The target is a transcriptional regulator from Thermodesulfobacteriota, or possibly one domain of it.

Target sequence: MSQRAVEHCIGRLITDDQFRRMAGVSLSRACLQAGIDLTPAEINLLSLLDLGSLAQVSLCLDPGLHRTARRVGQ

The binder is an antibody Fv, and its starting VH and VL sequences are: VH: QVQLVQSGAEVRKPGASVKVSCKASGDTSGSYEISWVRQAPGQGLEWMGGINSDIDSTNYAQAFQGRVTITANESTSTAYMELSSLRSEDTAIYYCARRPNFRPGSLYWGAGTLVTVSS VL: DIQMTQSPSTLSASIGDRVTITCRASEGVSYFLAWYQQKPGKAPKLLIYKASSLKSGAPSRFSGSGSGTDFTLTISSLQPDDFATYYCQQYGASPYTFGGGTKLEIK

Folding the sequences together gives this model.
């Protein structure tokens, strides 16, 4: 377990719209796809956050801080 | 939104076990946590434990550790709470509450199941 | 376990009054605090989550405030429908403990 992984996950929830949407369905799956290693206890704790609030923060960020979604079918 | 339908009232003798069900219908998409909360007559609310569907992980309050088992069947959208070694102090209304992960404002309660333990 | 001390245990008030109920956690729980309303014979229902966020559909006269250890539920102008028992619950650390409740009665 690492402090860096928790920080990475929280940052990604704010900066990456696609990751945040996937996390709303399953954080454990979203983390697996993103290479973020969280313990079950950390996943349970982070699941208490309100993603609506994080999405509001994301909308206020400078566009350069948003992660670019990978393009599909270009 | 979500409706939670609990199984009917139960009467048990001391030393027996009881299993209460909680079936979800409506917007059941995504991962969630089911909590079990009891309320003895004239008393407050007491959190017993819960199960998180994302990780199939259970947590129990220490007062119930070893006597309570919480499970879920995803194919039927039904959670269960089993309490063993019943005593008269376990007479209470048992509620389930469902919270979608990451959406704490979407928490809903079942109507409760009365469990009476009498000698 | 985090103890939640809720006060007062009983509160008598009149229609139109401003009512305040407090809840103190024995350890900091950040903003992971909920308020519930329960009427006799009914399940509790969520009023406030995240310390201050009003549940959709709840009357705007309800508000919550606080963070860390000290939390407040306020009813700005008491209505007949508000006579009930109110519970706080911390959900920052398992077990997710409740306060002892505040029974709000008509004066």
């Amino acid at each position: 377990m690492s402090q860096r992984a928790v920080e990475h996950c929280i940052g990604r929830l704010i900066t990456d719209d696609q990751f945040r949407r996937m996390a709303g369905v399953s954080l454990s799956r979203a983390c697996l796809q993103a290479g973020i290693d969280l313990t079950p206890a950390e996943i349970n704790l982070l699941s208490l956050l309100d993603l609506g609030s994080l999405a509001q923060v994301s909308l206020c960020l400078d566009p350069g801080l948003h992660r670019t979604a990978r393009r599909v079918g270009q | 939104q979500v409706q939670l339908v609990q199984s009917g009232a139960e009467v048990r003798k001391p030393g027996a076990s009881v299993k209460v069900s909680c079936k979800a219908s409506g917007d059941t998409s995504g991962s969630y946590e089911i909590s079990w909360v009891r309320q003895a007559p004239g008393q407050g609310l007491e959190w017993m434990g819960g199960i998180n569907s994302d990780i199939d992980s259970t947590n129990y309050a220490q007062a119930f550790q070893g006597r309570v088992t919480i499970t879920a069947n995803e194919s039927t959208s039904t959670a269960y709470m089993e309490l063993s070694s019943l005593r008269s102090e376990d007479t209470a209304i048992y509620y389930c509450a469902r919270r979608p992960n990451f959406r704490p404002g979407s928490l809903y309660w079942g109507a409760g199941t009365l469990v009476t333990v009498s000698s | 376990d985090i103890q939640m001390t809720q006060s007062p245990s009983t509160l008598s008030a009149s229609i139109g009054d401003r009512v305040t109920i407090t809840c103190r956690a024995s350890e900091g729980v950040s903003y992971f605090l909920a308020w519930y309303q329960q009427k006799p014979g009914k399940a509790p229902k969520l009023l406030i989550y995240k310390a201050s966020s009003l549940k959709s559909g709840a009357p705007s006269r309800f508000s919550g405030s606080g963070s860390g250890t000290d939390f407040t539920l306020t009813i700005s102008s008491l209505q007949p429908d508000d006579f009930a028992t109110y519970y706080c619950q911390q959900y920052g650390a398992s077990p997710y403990t409740f306060g002892g409740g505040t029974k709000l009665e008509i004066k």

The site is largely helical. It includes one stretch from Ala23 to Ser28 and another from Pro40 to Leu54, mixing leucines with serines, Asn44 and the acidic Asp50. Throughout, binder residues carry a VH or VL label, and unlabelled residues belong to the target. Numbering runs sequentially along each chain and follows no antibody scheme.

All structures and outcomes here are computed predictions that no experiment has tested. Each mutant is compared with the baseline, the best design up to that point, which is initially the starting antibody.

The binder is first changed by VH R103Q, in CDR-H3, and the predicted result is no net effect on binding. VH Arg103 only grazes Leu49, and glutamine does the same. A long, neutral, polar side chain serves about as well, so the positive charge seems dispensable. The baseline keeps its arginine.

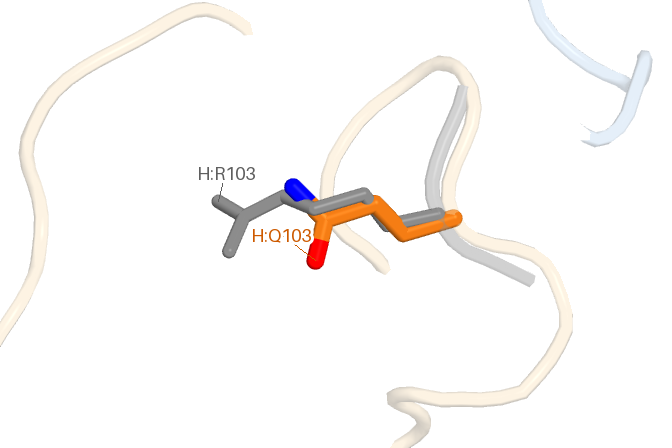
VH R103Q, with no target residue near enough to draw; close-ups show the old side chain in gray, the new one in orange and target residues in blue. Throughout, dashed lines are the polar contacts of just the one model drawn; the text follows the consensus of the predictions, so the two can differ.

VH P104L likely makes the antibody a far looser binder than the baseline. VH Pro104 rests against Asp50, whereas the leucine mutant cannot be placed reliably on the target. Proline restricts the backbone, so replacing it may relax the shape of CDR-H3, and leucine adds bulk beside a charged residue.

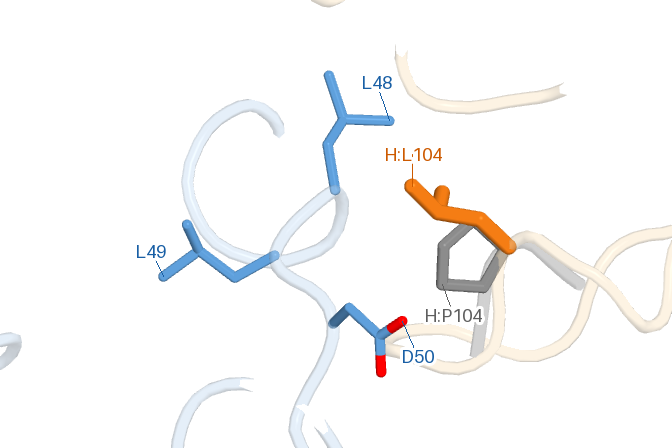
VH P104L beside target Leu48, Leu49 and Asp50.

When it comes to VH D54G, in CDR-H2, predicted binding gets much worse. VH Asp54 hydrogen-bonds to the side chains of Ser26 and Ser28 and to the backbone of Leu27 and Ser28. Glycine has no side chain to make these bonds, which plausibly explains why no dependable complex emerges.

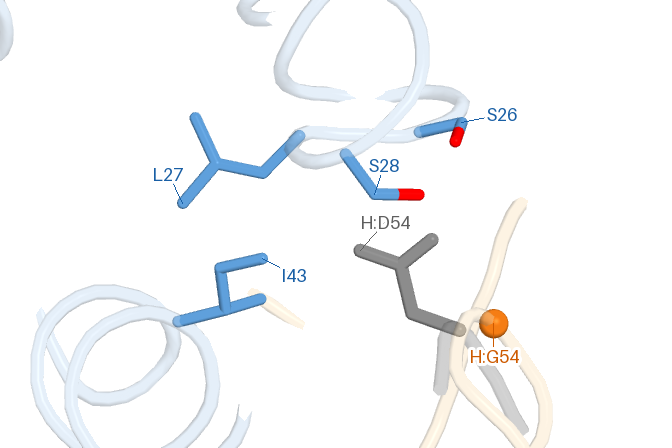
VH D54G with target Ser26, Leu27, Ser28 and Ile43.

With VH D54Y, the binder is predicted to underperform the baseline by a wide margin. Again its position on the target is uncertain. Tyrosine can hydrogen-bond, but its hydroxyl sits beyond a large ring and probably cannot stand in for a compact carboxylate nestled against the backbone.

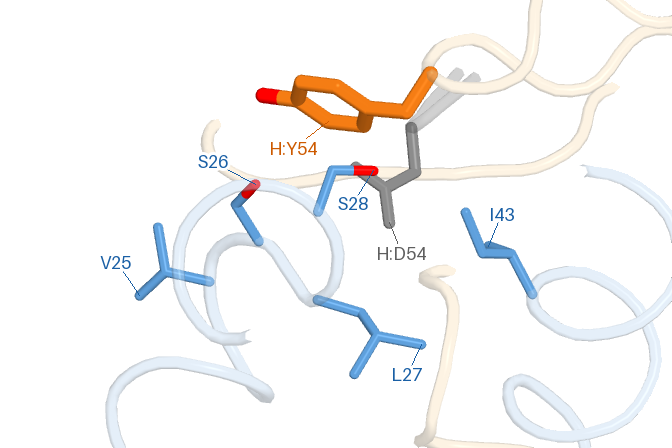
VH D54Y with target Val25 through Ser28 and Ile43.

If we introduce VH N101I, in CDR-H3, we expect tighter binding. VH Asn101 lies against Ser47 without a hydrogen bond, and isoleucine keeps that contact while also reaching Ser26. Nearby, VH Phe102 gains Leu13 and VH Asp54 engages Ser28 more closely, although VH Ile55 leaves Asn44. A nonpolar side chain probably fills this space better than an amide with no partner on the target. This mutant becomes the baseline.

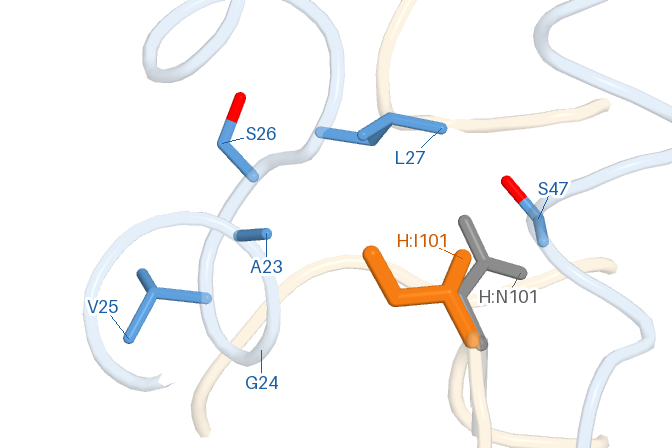
VH N101I among target Ala23 through Leu27 and Ser47.

The next replacement is VL F32Y, in CDR-L1, and what follows is a predicted impairment. In the current baseline VL Phe32 touches Leu45 and Leu48. Tyrosine retains only Leu48, and VL Tyr91 loses its own contact with that leucine. VH Ser57 gains a hydrogen bond to Asn44, but the added hydroxyl may be poorly suited to a leucine surface.

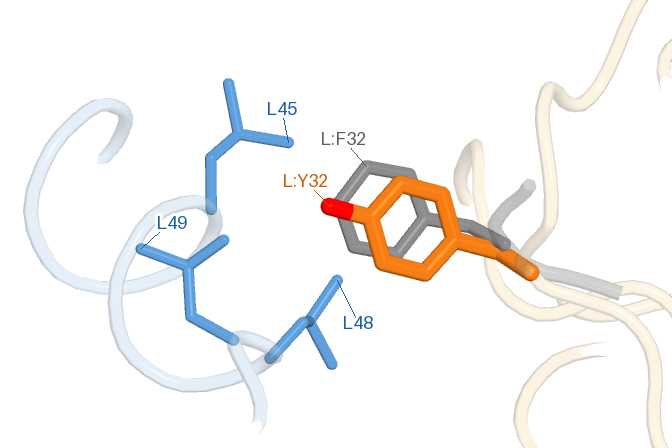
VL F32Y facing target Leu45, Leu48 and Leu49.

VL F32M likely leaves the binder neither tighter nor looser. Methionine also keeps Leu48 and gives up Leu45, with the same new bond from VH Ser57, so losing Leu45 cannot by itself explain the tyrosine result. The position seems to want a nonpolar side chain, aromatic or otherwise. The baseline retains phenylalanine.

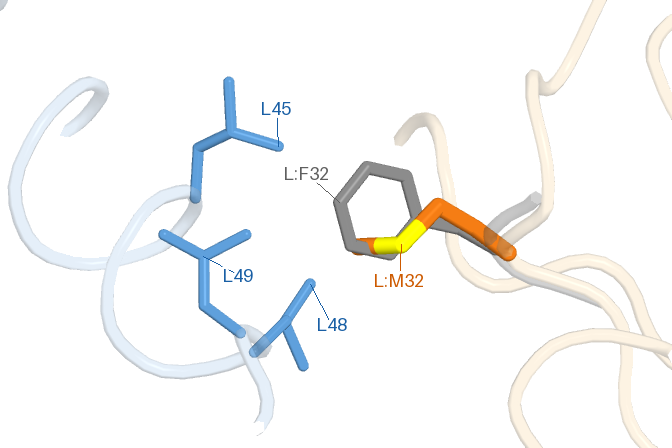
VL F32M facing target Leu45, Leu48 and Leu49.

As for VH R99F, in CDR-H3, modelled binding gets far worse. VH Arg99 has only a glancing contact with Leu48, yet the mutant yields no trustworthy binding mode. The contacts do not explain this. Arginine may support the loop from within the antibody, or a rigid ring may simply not fit.

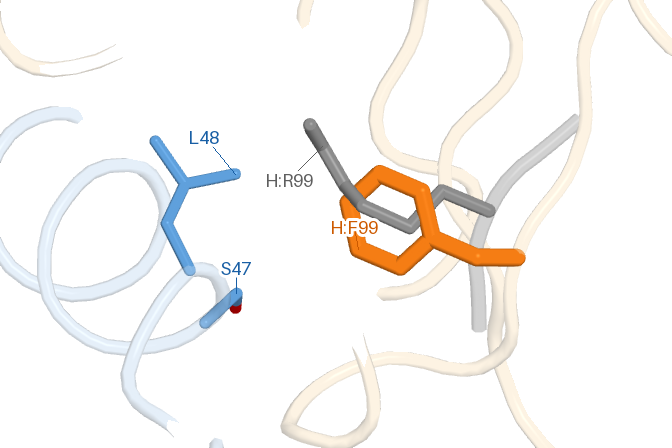
VH R99F near target Ser47 and Leu48.

Carrying VH S57Q, in CDR-H2, the binder is expected to perform like the baseline. Serine brushes Asn44 and glutamine brushes Pro40 instead, while VL Tyr96 picks up a hydrogen bond to Asn44. This peripheral position appears to tolerate either polar residue, and serine stays.

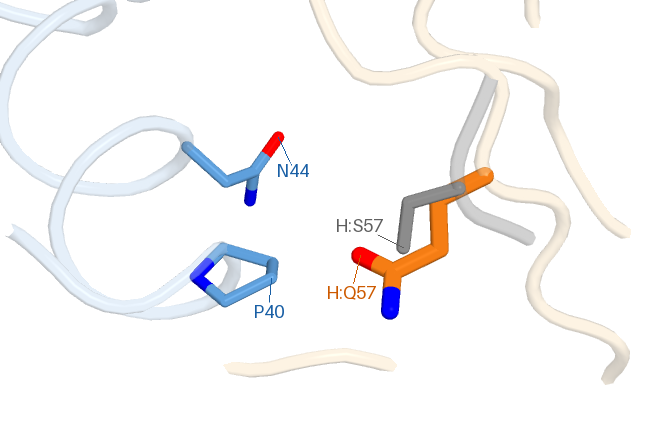
VH S57Q near target Pro40 and Asn44.

Introducing VL Y49N gives much looser predicted binding. VL Tyr49 is a framework residue at the very edge of contact with Asp50, and with asparagine there the complex is no longer modelled with confidence. So faint a contact hardly accounts for the loss. The ring may instead brace neighbouring loops, as it often does in antibodies.

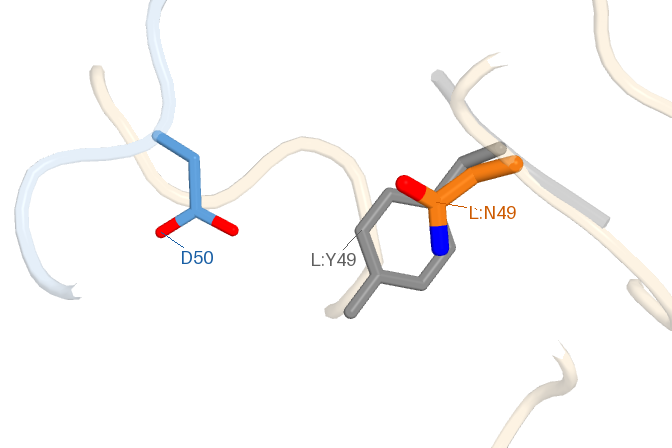
VL Y49N near target Asp50.

The replacement VH P104S brings a predicted impairment. Serine trades proline's contact with Asp50 for a hydrogen bond to the Leu48 backbone. Around it, VH Ile101 loses Ser26, VH Phe102 shifts from Leu46 toward Gly24, and VL Lys50 loses its bond to Ser53. Since both leucine and serine fall short, proline's hold on the loop shape is a reasonable common explanation.

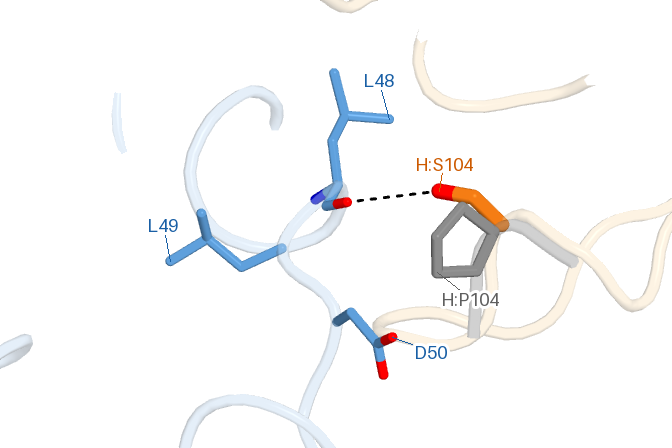
VH P104S beside target Leu48, Leu49 and Asp50.

VH R103I likely makes for a looser binder than the baseline. Isoleucine skims Leu49 just as arginine does, but VH Ile101 loses Ser26, VH Phe102 exchanges Leu46 for Gly24, and VL Lys50 sits less snugly against Asp50. Glutamine is tolerated here in the starting antibody, so the problem is probably isoleucine's branched, nonpolar side chain disturbing the loop, more than the lost charge.

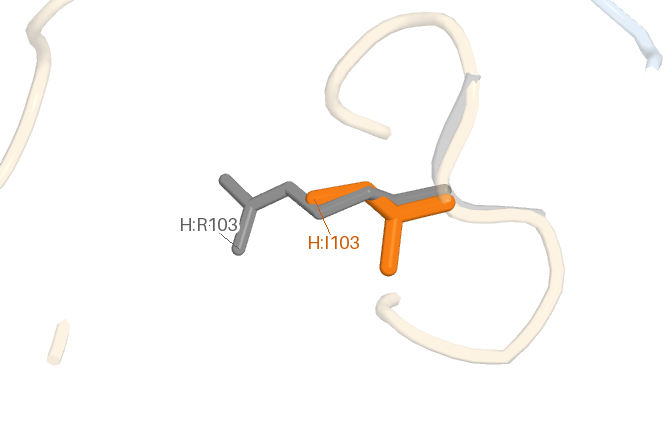
VH R103I, with no target residue close enough to be drawn.

Turning to VH D54N, predicted binding gets far worse. The hydrogen bonds from VH Asp54 to Ser26, Leu27 and Ser28 give way to an unresolved complex. Asparagine is nearly the same size, but it is neutral and swaps an acceptor oxygen for a donor group. Together with glycine and tyrosine, this suggests that the serine hydroxyls and backbone amides need the carboxylate itself.

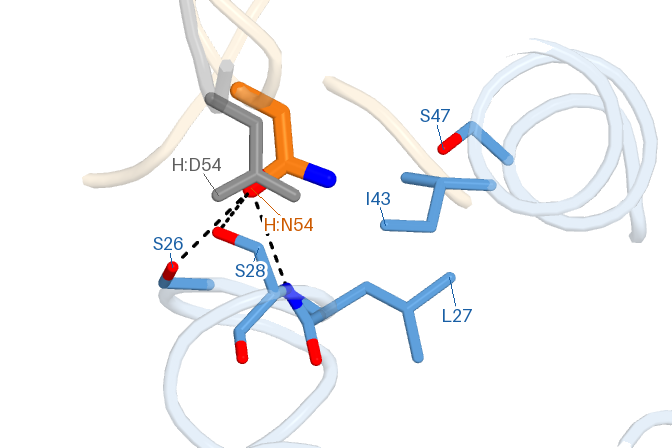
VH D54N with target Ser26, Leu27, Ser28, Ile43 and Ser47.

With VH S31T, in CDR-H1, the binder is predicted to underperform the baseline. Threonine preserves serine's hydrogen bonds to the Val25 backbone and adds a contact with Ser26. The contacts therefore offer no explanation, though the extra methyl group could strain a close fit.

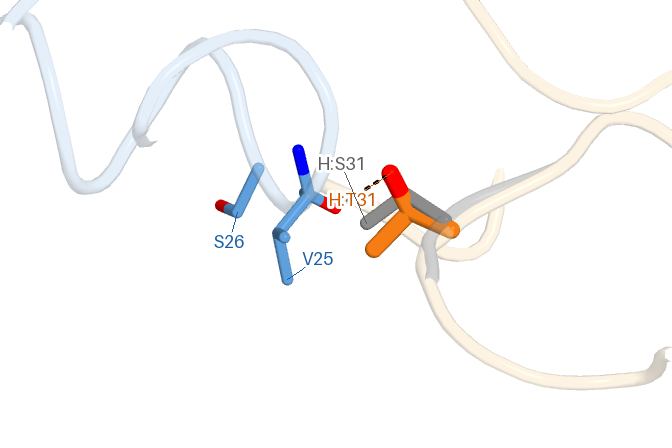
VH S31T against target Val25 and Ser26.

If we introduce VH R99W/F102V, we expect much looser binding, and no credible arrangement of the complex appears. VH Phe102 sits among Leu13, Ala23, Leu27, Leu46, Ser47, Leu49 and Leu51, a pocket that valine is probably too short to fill. However, an aromatic residue at VH position 99 is already damaging on its own in VH R99F, so the loss cannot be assigned to either replacement.

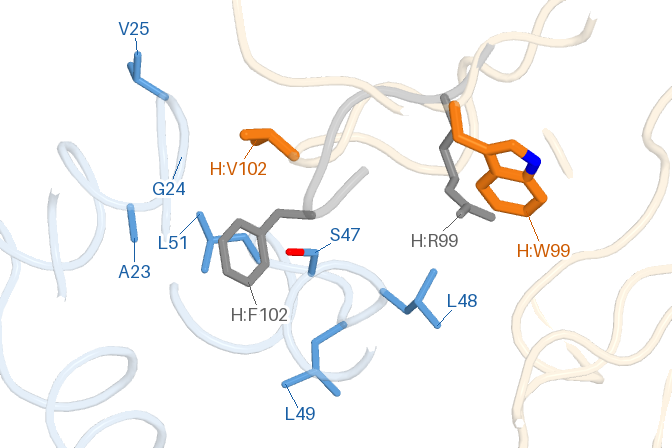
VH R99W/F102V laid onto the earlier design's pose, with target Ala23 through Val25, Ser47 through Leu49, and Leu51.

The binder is next changed by VH F102M alone, and a predicted enhancement follows. Methionine keeps the backbone hydrogen bonds to Ser47 and Leu51 and all of the pocket contacts except Leu46. VH Ile101 now reaches Leu27 and VH Ser57 bonds to Asn44, while VL Tyr91 leaves Leu48. A flexible nonpolar chain may settle among the leucines more comfortably than a rigid ring. This mutant, which retains VH N101I, is the new baseline.

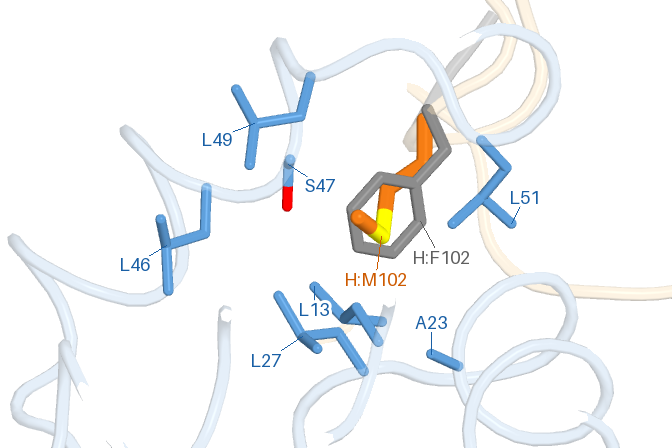
VH F102M among target Leu13, Ala23, Leu27, Leu46, Ser47, Leu49 and Leu51.

VH G30S/E33Q, in CDR-H1, likely makes the antibody a tighter binder. VH Gly30 merely borders Val25, whereas serine hydrogen-bonds to the Gly24 backbone. VH Glu33 lies loosely by Leu48, and glutamine lies just as loosely by Asn44, Ser47 and Leu48. The new bond could help, as could removing a charge beside an uncharged surface, but neither replacement is tested alone. Both pass into the baseline.

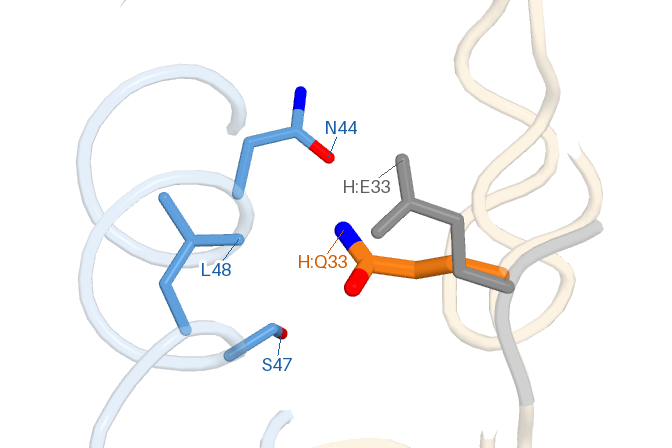
VH E33Q near target Asn44, Ser47 and Leu48.

When it comes to VH N52L/VL K50R, predicted binding gets worse. VH Asn52 hydrogen-bonds to Asn44 and Ser47, while leucine can only lean against them and Ile43. VL Lys50 forms a salt bridge with Asp50 and a hydrogen bond to Ser53, and arginine makes neither, despite its like charge. VH Arg99 gains a bond to the Ser47 backbone. Either set of lost polar contacts could be responsible, and the baseline stands.

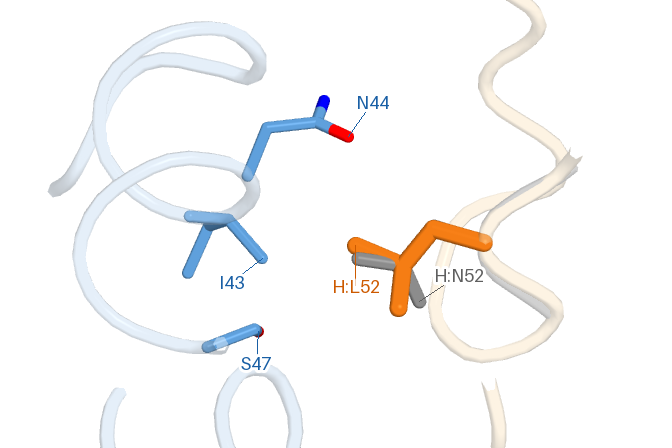
VH N52L with target Ile43, Asn44 and Ser47.

The best design overall is thus VH G30S/E33Q/N101I/F102M with the original VL. It is predicted to bind far better than the starting antibody, although its modelled interface is only moderately confident.

Its sequence is: VH: QVQLVQSGAEVRKPGASVKVSCKASGDTSSSYQISWVRQAPGQGLEWMGGINSDIDSTNYAQAFQGRVTITANESTSTAYMELSSLRSEDTAIYYCARRPIMRPGSLYWGAGTLVTVSS VL: DIQMTQSPSTLSASIGDRVTITCRASEGVSYFLAWYQQKPGKAPKLLIYKASSLKSGAPSRFSGSGSGTDFTLTISSLQPDDFATYYCQQYGASPYTFGGGTKLEIK

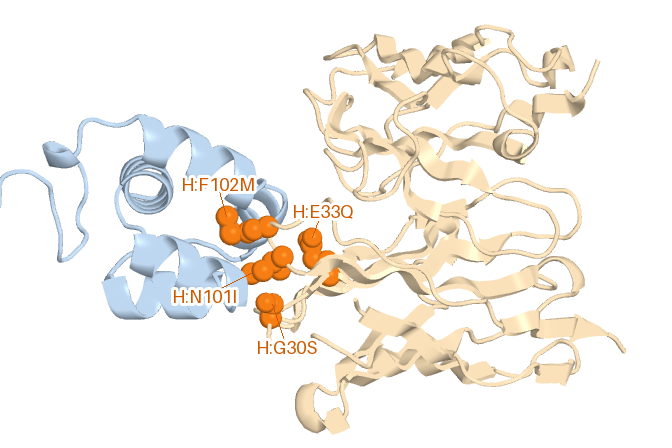
The whole final complex, with the target in pale blue, the binder in pale orange and side chains that differ from the start as orange spheres.

For this target, the predictions favor a nonpolar centre surrounded by closely fitted polar contacts. At the centre, they prefer methionine at VH 102 for the pocket lined by Leu13, Ala23, Leu49 and Leu51, with its backbone bonded to Ser47 and Leu51. Isoleucine at VH 101 covers Ser26, Leu27 and Ser47, proline at VH 104 rests on Asp50, and phenylalanine or methionine at VL 32 covers Leu48.

Around that centre, they strongly favor aspartate at VH 54 against Ser26, Leu27 and Ser28, and they prefer serine at VH 31 against the Val25 backbone. VH Ser30 and VH Gln33 are favored as a pair. So is keeping VH Asn52 for Asn44 and Ser47 together with VL Lys50 for Asp50 and Ser53. VH 57 and VH 103 can each accept glutamine.

The predictions argue against giving up the VH Asp54 carboxylate or the VH Pro104 ring, and against threonine at VH 31, isoleucine at VH 103 and tyrosine at VL 32. They also favor leaving VH Arg99 and VL Tyr49 in place, since residues that scarcely meet the target may still support those that do.